DUF4296 domain-containing protein (Ignavibacteria): nanobody variants and their interface

The target is a DUF4296 domain-containing protein from Ignavibacteria, and the sequence shown may be one domain of it. The binder is a nanobody. Structures and binding outcomes on this page are all computed: each binding label comes from a predicted interface score, not a measurement. Residues are numbered sequentially along each chain as shown.

Target sequence: MKPVKKDSKIILCSLILLFFSLSCNKNKLSEDVAVKVYVEKIVVEEKYATQPDSIVFYKSKIFSKYNTSEEALKLFMYDLGFKSEFWNNFFKKADEYLIQLKKDRVID

Starting nanobody, the first template: QVKLEESGGGLVQAGGSLRLSCAASGRTSSIDRMGWFRQTPGKERELVAAISLGNGETHYADSVKGRFTISRDNAKSTVYLQMNSLKPEDTAVYYCAALDIETIHIYWGPGTQVTVSS

A model of the two together, with the target as the first chain:
């Protein structure tokens, strides 16, 4: 008789869906936030190119500031490469943000 | 740490073909995706074609579908763009790009000029 195995499979599927939903919510990165995180990350890496401990420290500050993670940015960047409109929009917004940071004298 | 070098650009008549190559050198082990962008003066750079080095999945801009084919040689860390049925509007500087997924960094080549004459 197999009803317990059926019940276990149903429960497991429900837990997997709930876990996946929670992971997606926690790790999902909006395009606008991803632009800012990516640009600020590159700026930190350039500014502190000879100081790897500073790169690690300031990158962690960026992720905390935007309530996100390196893994969320990786997932976003991975998905971006298959959608040509998003690549064009991403680079446009990234360039605009970098220009704004220079205008506001946050960076050189 | 990653250098990209494009080749195969040049002048061609409309209707003709060109094959672009992009070789990646340096720390290429975490390069997950490569692609081609193009830019004309006064316009923003646009994606032309991309390929996943992991599973081979491809993407194309609508303007090049059916005419351009991206392919890879993972052993050489090289991607190719076969451009057929070229049109004057395909005239641009073509840039190779590579995504390093471990460092979350996009590398760009210096670009190669493609000119399609009427």
């Amino acid at each position: 008789m197999k009803p317990v195995k059926k019940d276990s499979k149903i429960i497991l599927c429900s837990l997997i869906l709930l876990f996946f939903s929670l992971s997606c919510n926690k790790n999902k990165l909006s395009e606008d936030v991803a632009v800012k995180v990516y640009v600020e990350k590159i700026v930190v890496e350039e500014k502190y190119a000879t100081q790897p401990d500073s790169i690690v420290f300031y990158k962690s500050k960026i992720f905390s500031k935007y309530n996100t993670s390196e893994e969320a940015l990786k997932l976003f960047m991975y998905d971006l490469g298959f959608k040509s409109e998003f690549w064009n929009n991403f680079f446009k917004k990234a360039d605009e943000y970098l220009i704004q940071l220079k205008k506001d004298r946050v960076i050189d | 740490q990653v250098k990209l070098e494009e080749s195969g650009g040049g002048l061609v008549q409309a209707g003709g073909s060109l094959r672009l190559s992009c070789a990646a050198s340096g720390r290429t082990s975490s390069i997950d995706r490569m692609g081609w962008f193009r830019q004309t003066p006064g316009k923003e750079r646009e994606l032309v074609a991309a390929i996943s080095l992991g599973n081979g999945e491809t993407h194309y801009a609508d303007s090049v579908k059916g005419r351009f084919t991206i392919s890879r040689d993972n052993a050489k860390s090289t991607v190719y763009l076969q451009m057929n049925s070229l049109k004057p509007e395909d005239t641009a500087v073509y840039y190779c790009a590579a995504l390093d997924i471990e460092t979350i960094h996009i590398y760009w080549g210096p670009g190669t000029q493609v000119t399609v004459s009427s």

The site on the target is mostly helical. Its greasy and aromatic surface includes Ile42, Leu73, Met77, Tyr78, Trp87 and Phe91, with Phe82 on a neighbouring loop. Charged residues surround it: Lys41, Lys74 and Lys92 on the basic side, Glu45, Glu46, Glu70 and Asp95 on the acidic side. The starting nanobody covers Tyr78 and Phe82 with CDR1 and CDR2, and lays CDR3 along the helices from Lys41 to Met77. Framework residues Phe37 and Trp108 reach Phe91.

1. The binding call for Ile104Thr with His105Arg against the target is a predicted loss, and the template stays. Both positions are in CDR3. Ile104 bonds through its backbone to target Lys41 and covers Glu70, Leu73, Lys74 and Met77; Thr104 keeps only Leu73, Lys74 and a hydrogen bond to Lys41. His105 rests on Ile42, and Arg105 adds salt bridges to Glu45 and Glu46. The lost greasy contact at 104 may outweigh the new charge pairing.

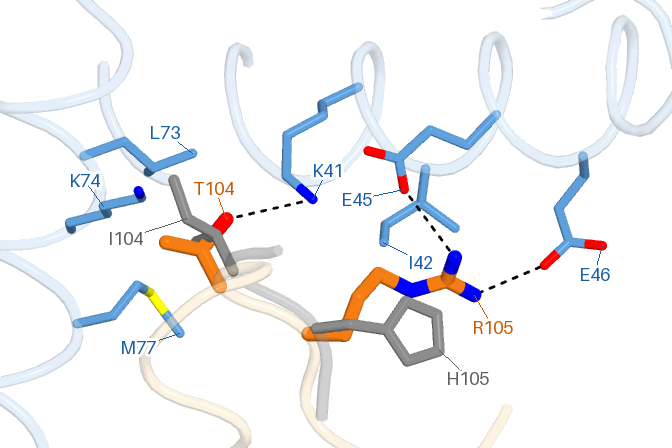
Ile104Thr and His105Arg near target Lys41, Ile42, Glu45, Glu46, Leu73, Lys74 and Met77, with the old side chains gray, the new ones orange and the target blue. The close-ups each come from a single predicted structure, whose polar contacts are dashed; only those that persist from model to model count as bonds in the text.

2. Arg33Gly with Ile104Ser: a worse binder, by prediction, so the template is unchanged. Arg33, in CDR1, lies on target Tyr78, Gly81 and Phe82 and bonds to the backbone of Tyr78, while Ile104 fills its place by Leu73 and Met77. The model finds no reliable placement for this variant, so its new contacts cannot be read. Both mutations remove side-chain bulk, which plausibly leaves less to hold the surfaces together.

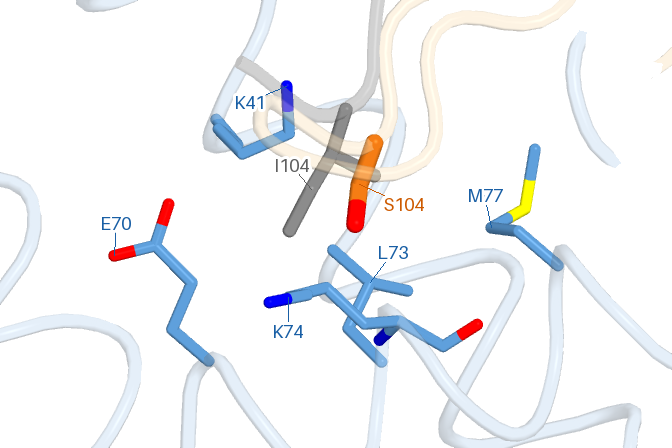
Ile104Ser, with target Lys41, Glu70, Leu73, Lys74 and Met77.

3. Gly35Phe with Ile104Thr on the binder: predicted binding is about flat vs. the template, which is kept. Gly35, in CDR1, has no steady contact with the target; Phe35 reaches Trp87. Thr104 holds Lys41, Leu73, Lys74 and Met77 but gives up Glu70, and Ile101 lets go of Lys74. A new aromatic contact may be offsetting a thinner one at 104, though the pair cannot be separated here.

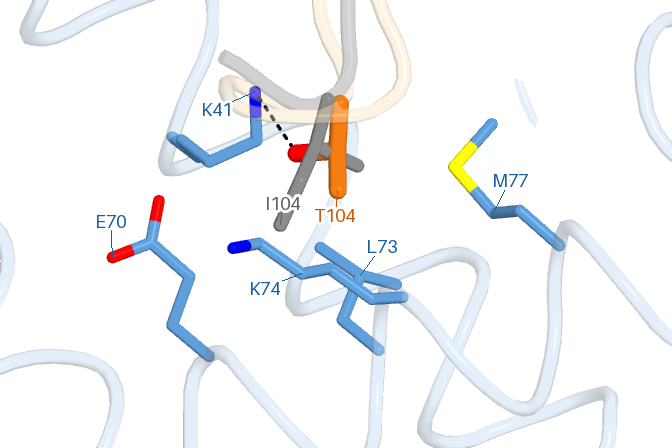
Ile104Thr beside target Lys41, Glu70, Leu73, Lys74 and Met77.

4. The Ser52Asp, Ile104Leu variant has been scored against the template, and its predicted binding is judged far worse. The template stays. Ser52, in CDR2, sits against target Phe82, and Ile104 has its usual CDR3 contacts. No trustworthy pose emerges, so the contacts do not explain the size of the drop. One possible factor is the acid at 52, a poor match for an aromatic ring.

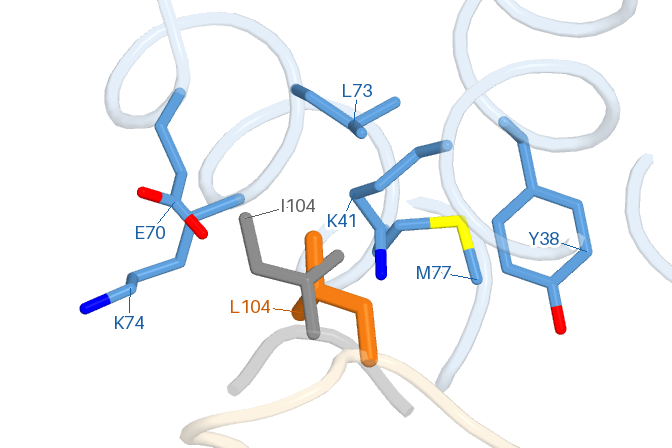
Ile104Leu, drawn with target Tyr38, Lys41, Glu70, Leu73, Lys74 and Met77.

5. Variant Ile101Leu with His105Arg on the binder; affinity is predicted to increase relative to the template, and this variant becomes the new template. In CDR3, Ile101 touches target Lys74, whereas Leu101 turns to Tyr78. Arg105 stays on Ile42 and gains salt bridges to Glu45 and Glu46, despite lying near the like-charged Lys41. Ile106 also gains a backbone hydrogen bond to Tyr38, while His59 loses Phe82. The opposite charges at 105 are a likely contributor, but the two mutations arrive together.

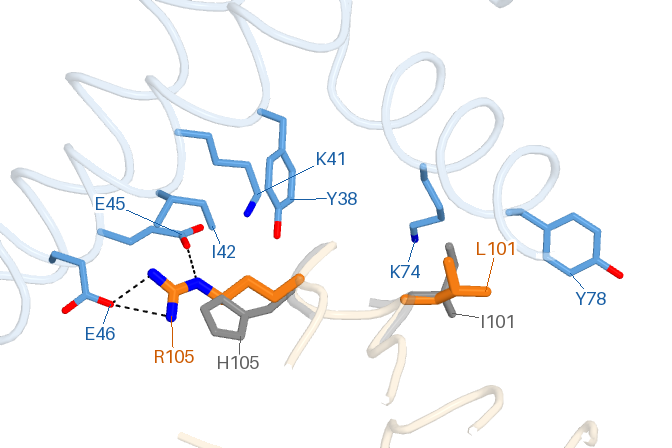
Ile101Leu and His105Arg around target Tyr38, Lys41, Ile42, Glu45, Glu46, Lys74 and Tyr78.

6. Leu99Phe with Arg105Ser appears to compromise predicted binding severely, and the template is retained. Leu99, in CDR3, rests on target Met77; Phe99 keeps that and adds Trp87. Ser105 has only faint contact with Lys41, Ile42 and Glu45, and Ile106 loses Tyr38, Met77 and Trp87. Losing the positive charge beside two glutamates is a reasonable suspect.

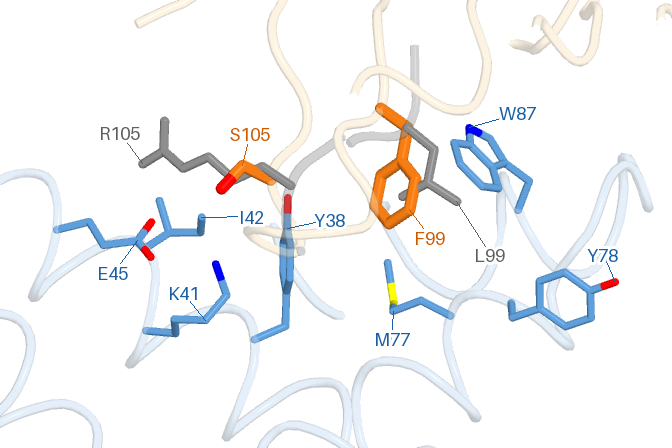
Leu99Phe and Arg105Ser, with target Tyr38, Lys41, Ile42, Glu45, Met77, Tyr78 and Trp87.

7. The binding call for Thr103Tyr with Arg105Phe is a predicted loss; the template does not move. Thr103, in CDR3, bonds to target Lys41 through its backbone, and Tyr103 does the same. Phe105 still covers Ile42 but cannot form the salt bridges to Glu45 and Glu46. An uncharged ring at 105 probably misses what the acidic patch offers.

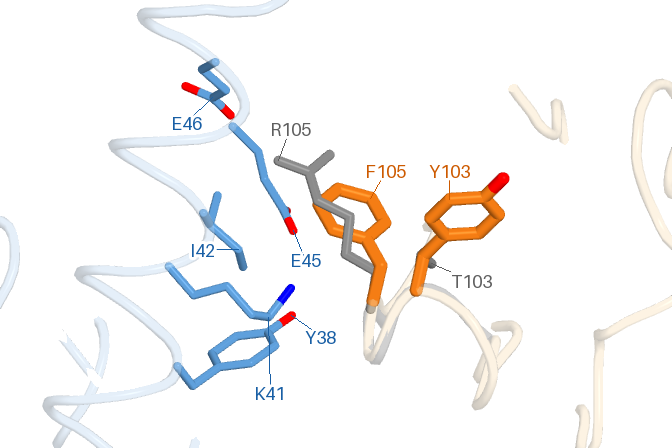
Thr103Tyr and Arg105Phe near target Tyr38, Lys41, Ile42, Glu45 and Glu46.

8. Arg33Gln with Arg105Asp: a worse binder, as modelled, and the template remains. In CDR1, Arg33 lies on target Tyr78 and Phe82; Gln33 shifts to Gly81 and Phe82, with a hydrogen bond to the backbone of Phe82. In CDR3, Asp105 reverses the charge: it pairs with Lys41 but sits near the like-charged Glu45. Nearby, Leu99 loses Met77 and Ile106 loses Tyr38. Repulsion from the glutamate may be part of the cost.

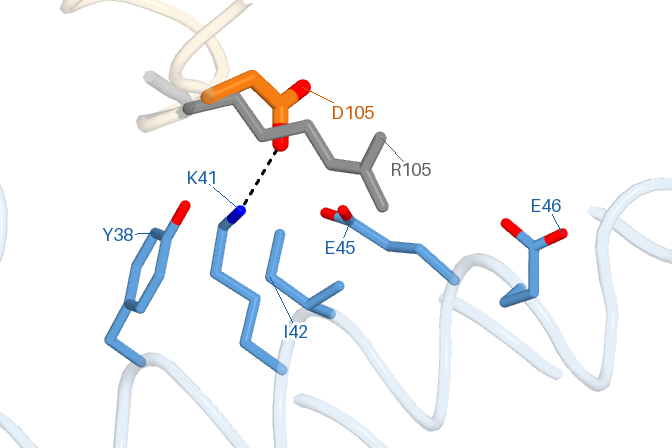
Arg105Asp, with target Tyr38, Lys41, Ile42, Glu45 and Glu46.

9. Arg33Leu with Ile106Arg on the binder: predicted binding is down vs. the template, which is kept. Leu33 exchanges target Tyr78 for Gly81 while holding Phe82. Ile106, in CDR3, bonds to Tyr38 through its backbone and covers Met77 and Trp87; Arg106 gives these up for Phe91 and a salt bridge to Asp95. The new charge pair seemingly does not repay the buried greasy contact.

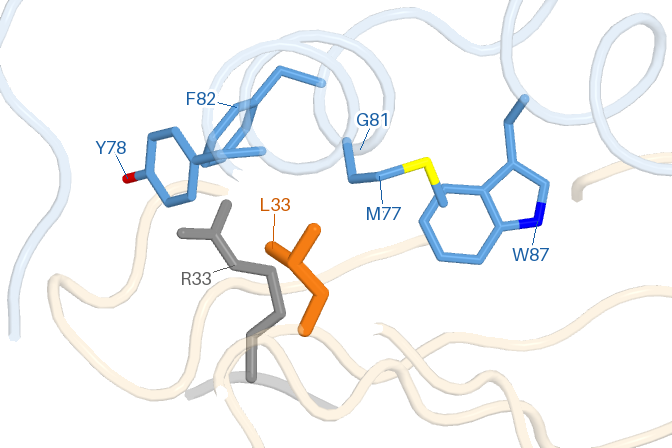
Arg33Leu beside target Met77, Tyr78, Gly81, Phe82 and Trp87.

10. The Thr103Asn, Arg105Ser variant has been scored against the template, and its predicted binding is judged worse. The template stands. Asn103 preserves the backbone bond to target Lys41. Ser105 loses the salt bridges to Glu45 and Glu46 and has only marginal contact left, while Ile106 drops its bond to Tyr38. Leu101 gains Met77. The short, neutral serine is again the likelier weak point.

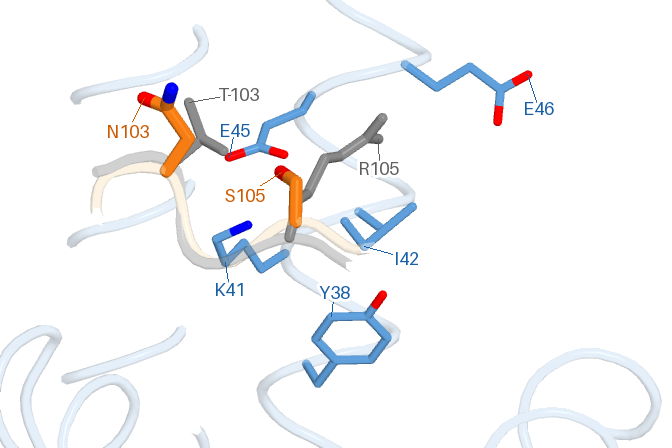
Thr103Asn and Arg105Ser by target Tyr38, Lys41, Ile42, Glu45 and Glu46.

11. Variant Ile104Thr with Ile106Tyr on the binder; affinity is predicted to decrease relative to the template, so nothing is carried forward. Thr104 keeps target Leu73, Lys74 and Met77 but loses Lys41 and Glu70. Tyr106 holds Tyr38 and Met77, bonds to the backbone of Met77 and reaches Phe91, yet leaves Trp87. His59 regains Phe82. The smaller, more polar residue at 104 may cost more than the tyrosine returns.

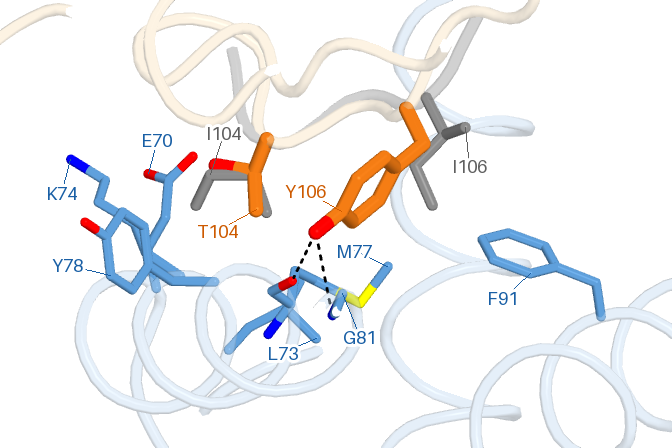
Ile104Thr and Ile106Tyr, with target Glu70, Leu73, Lys74, Met77, Tyr78, Gly81 and Phe91.

12. Leu101Val with Arg105Tyr appears to compromise predicted binding by a large margin, and the template stays. Leu101 sits on target Tyr78, while the shorter Val101 only grazes Lys74. Tyr105 covers Ile42 but loses both glutamates. Arg33 gains a hydrogen bond to Tyr78 and Glu102 a salt bridge to Lys74, evidently without making up the difference. Less greasy reach at 101 and no charge at 105 could both contribute.

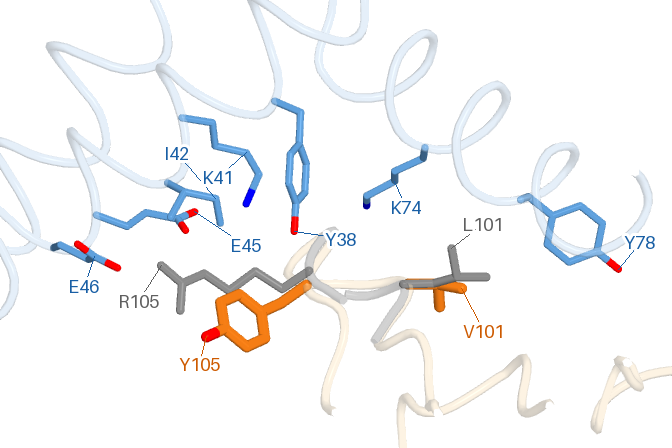
Leu101Val and Arg105Tyr around target Tyr38, Lys41, Ile42, Glu45, Glu46, Lys74 and Tyr78.

13. The binding call for Arg33Thr with Ile106Val is a predicted gain, and this variant becomes the template. Thr33 makes only light contact with target Gly81 and Phe82, where Arg33 covered Tyr78 and Phe82. Val106 keeps the backbone bond to Tyr38 and the contact with Trp87, exchanging Met77 for Phe91. Val106 stays greasy, which suits the aromatic pair, but the contacts do not clearly account for the gain.

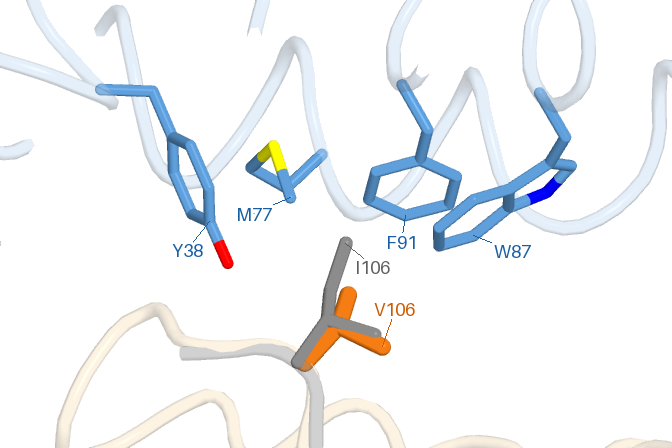
Ile106Val, with target Tyr38, Met77, Trp87 and Phe91.

14. Ile104Arg with Arg105His: a far worse binder, by prediction, and the template is unchanged. Ile104 bonds to target Lys41 through its backbone and covers Glu70, Leu73 and Lys74; Arg105 touches Ile42 and pairs with Glu46. The variant has no dependable pose, so its own contacts are unknown. A charged residue replacing a greasy one near two lysines is a plausible problem.

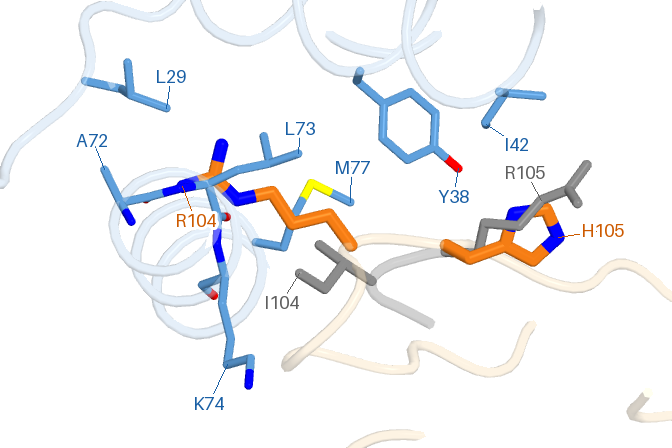
Ile104Arg and Arg105His laid onto the earlier design's pose, near target Leu29, Tyr38, Ile42, Ala72, Leu73, Lys74 and Met77.

15. Gly35Phe with Leu99Phe on the binder: predicted binding is up vs. the template, and the variant replaces it. Phe35 gains target Trp87, which Gly35 never reaches. Phe99 keeps Met77 and adds Trp87 as well. Leu101 picks up Lys74, while framework Phe37 releases Trp87. Two aromatic side chains against a tryptophan are a sensible chemical match, though the share of each is unknown.

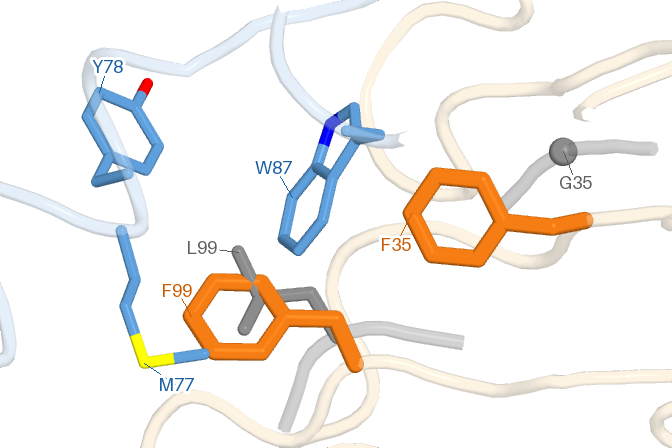
Gly35Phe and Leu99Phe, with target Met77, Tyr78 and Trp87.

16. The Ser52Leu, Thr103Asp variant has been scored against the template, and its predicted binding is judged about equivalent. The template is kept. Leu52 touches target Phe82 just as Ser52 does, and Asp103 retains the backbone bond to Lys41. With these contacts unchanged, a flat result is unsurprising.

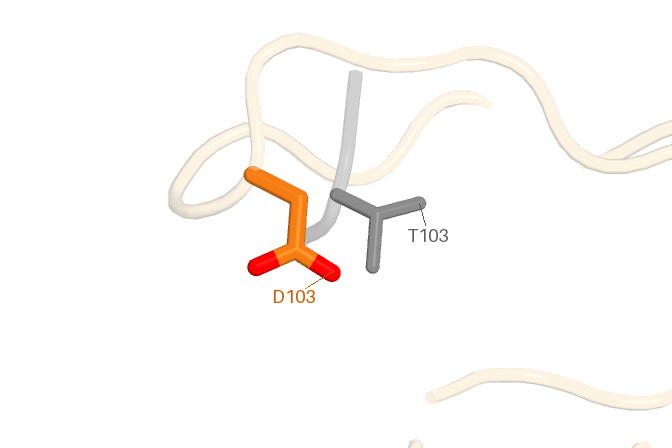
Thr103Asp, with no target residue close enough to be drawn.

17. Variant Asp32Asn with Leu101His on the binder; affinity is predicted to decrease relative to the template, which stays. Asp32, in CDR1, lies on target Tyr78, and Asn32 has no steady contact. Leu101 covers Lys74 and Tyr78, but His101 scarcely meets Lys74. Val106 also loses Trp87. Swapping a greasy residue for a more polar one at 101 may explain part of the loss.

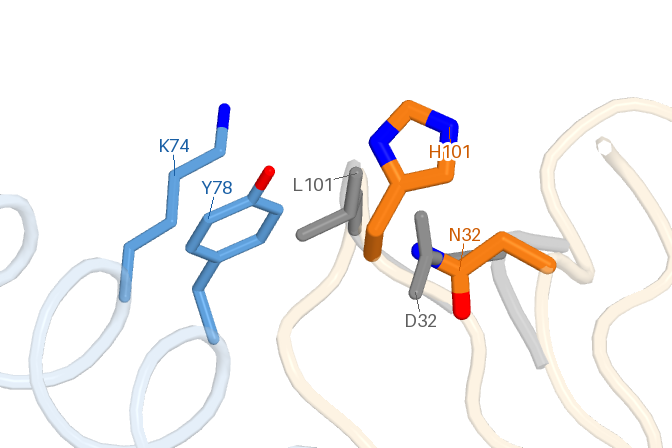
Asp32Asn and Leu101His near target Lys74 and Tyr78.

18. Ser52Arg with Val106Ile appears to compromise predicted binding, and the template is retained. Arg52 keeps target Phe82 and adds contact and hydrogen bonds with Tyr78. Ile106 keeps Tyr38, Trp87 and Phe91 and adds Met77. Only Leu101's contact with Tyr78 is lost, so the contacts leave the result largely unexplained.

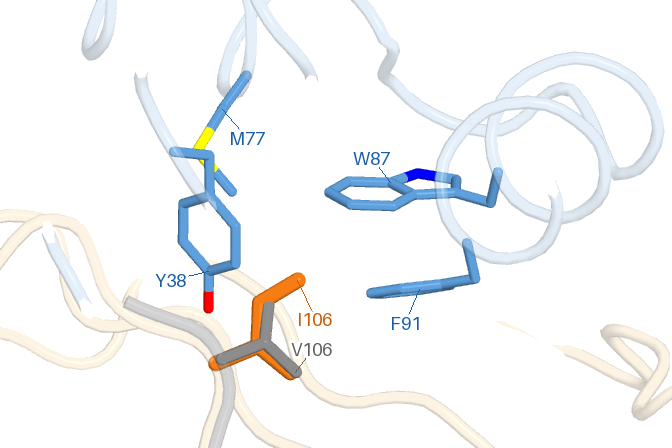
Val106Ile, with target Tyr38, Met77, Trp87 and Phe91.

The best design overall is the Gly35Phe, Leu99Phe variant, which also carries Arg33Thr, Ile101Leu, His105Arg and Ile106Val. It is predicted to bind far better than the starting nanobody, through a confidently modelled interface.

Final nanobody: QVKLEESGGGLVQAGGSLRLSCAASGRTSSIDTMFWFRQTPGKERELVAAISLGNGETHYADSVKGRFTISRDNAKSTVYLQMNSLKPEDTAVYYCAAFDLETIRVYWGPGTQVTVSS

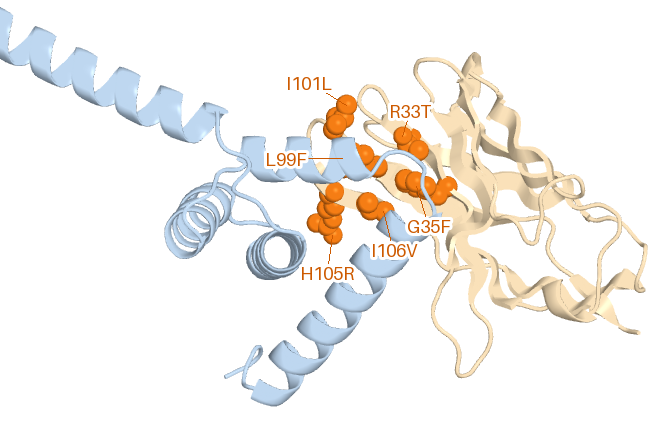
The whole final complex, with the target pale blue, the binder pale orange and the side chains that differ from the start shown as orange spheres.

What this target wants from a binder

Mutations are always paired here, so these lessons describe what the predictions favor, not proven single effects.

The clearest preference is arginine at binder position 105, facing target Glu45 and Glu46. Serine, phenylalanine, aspartate, tyrosine and histidine all fall short in its place, each alongside another mutation. Arginine does not rescue every partner, as its pairing with Ile104Thr shows.

Position 104 favors isoleucine, against Leu73 and the neighbouring helix. Serine, leucine and arginine appear only in losing variants; threonine does no better than level. At 106, a compact greasy side chain suits Trp87: valine is in the final design, while arginine and tyrosine come with losses. Isoleucine also makes good contacts there, so its loss beside Ser52Arg remains open.

Leucine at 101 reaches Tyr78 and Lys74, and valine and histidine there accompany losses. Phenylalanine at 35 and 99 suits Trp87 when introduced together, but neither residue wins with its other partner. At 33, threonine is favored over arginine only alongside Ile106Val, for reasons the contacts leave unclear.

Position 103 contributes a backbone bond to Lys41 that survives every side chain tried. Serine at 52 is sufficient against Phe82: leucine adds nothing visible, and aspartate and arginine occur in losing pairs. Framework Leu47, Phe37 and Trp108 support the same surface and are worth keeping.

Above all, avoid removing the positive charge opposite the glutamates, and avoid putting polar or charged groups where 104 and 106 meet the greasy helices.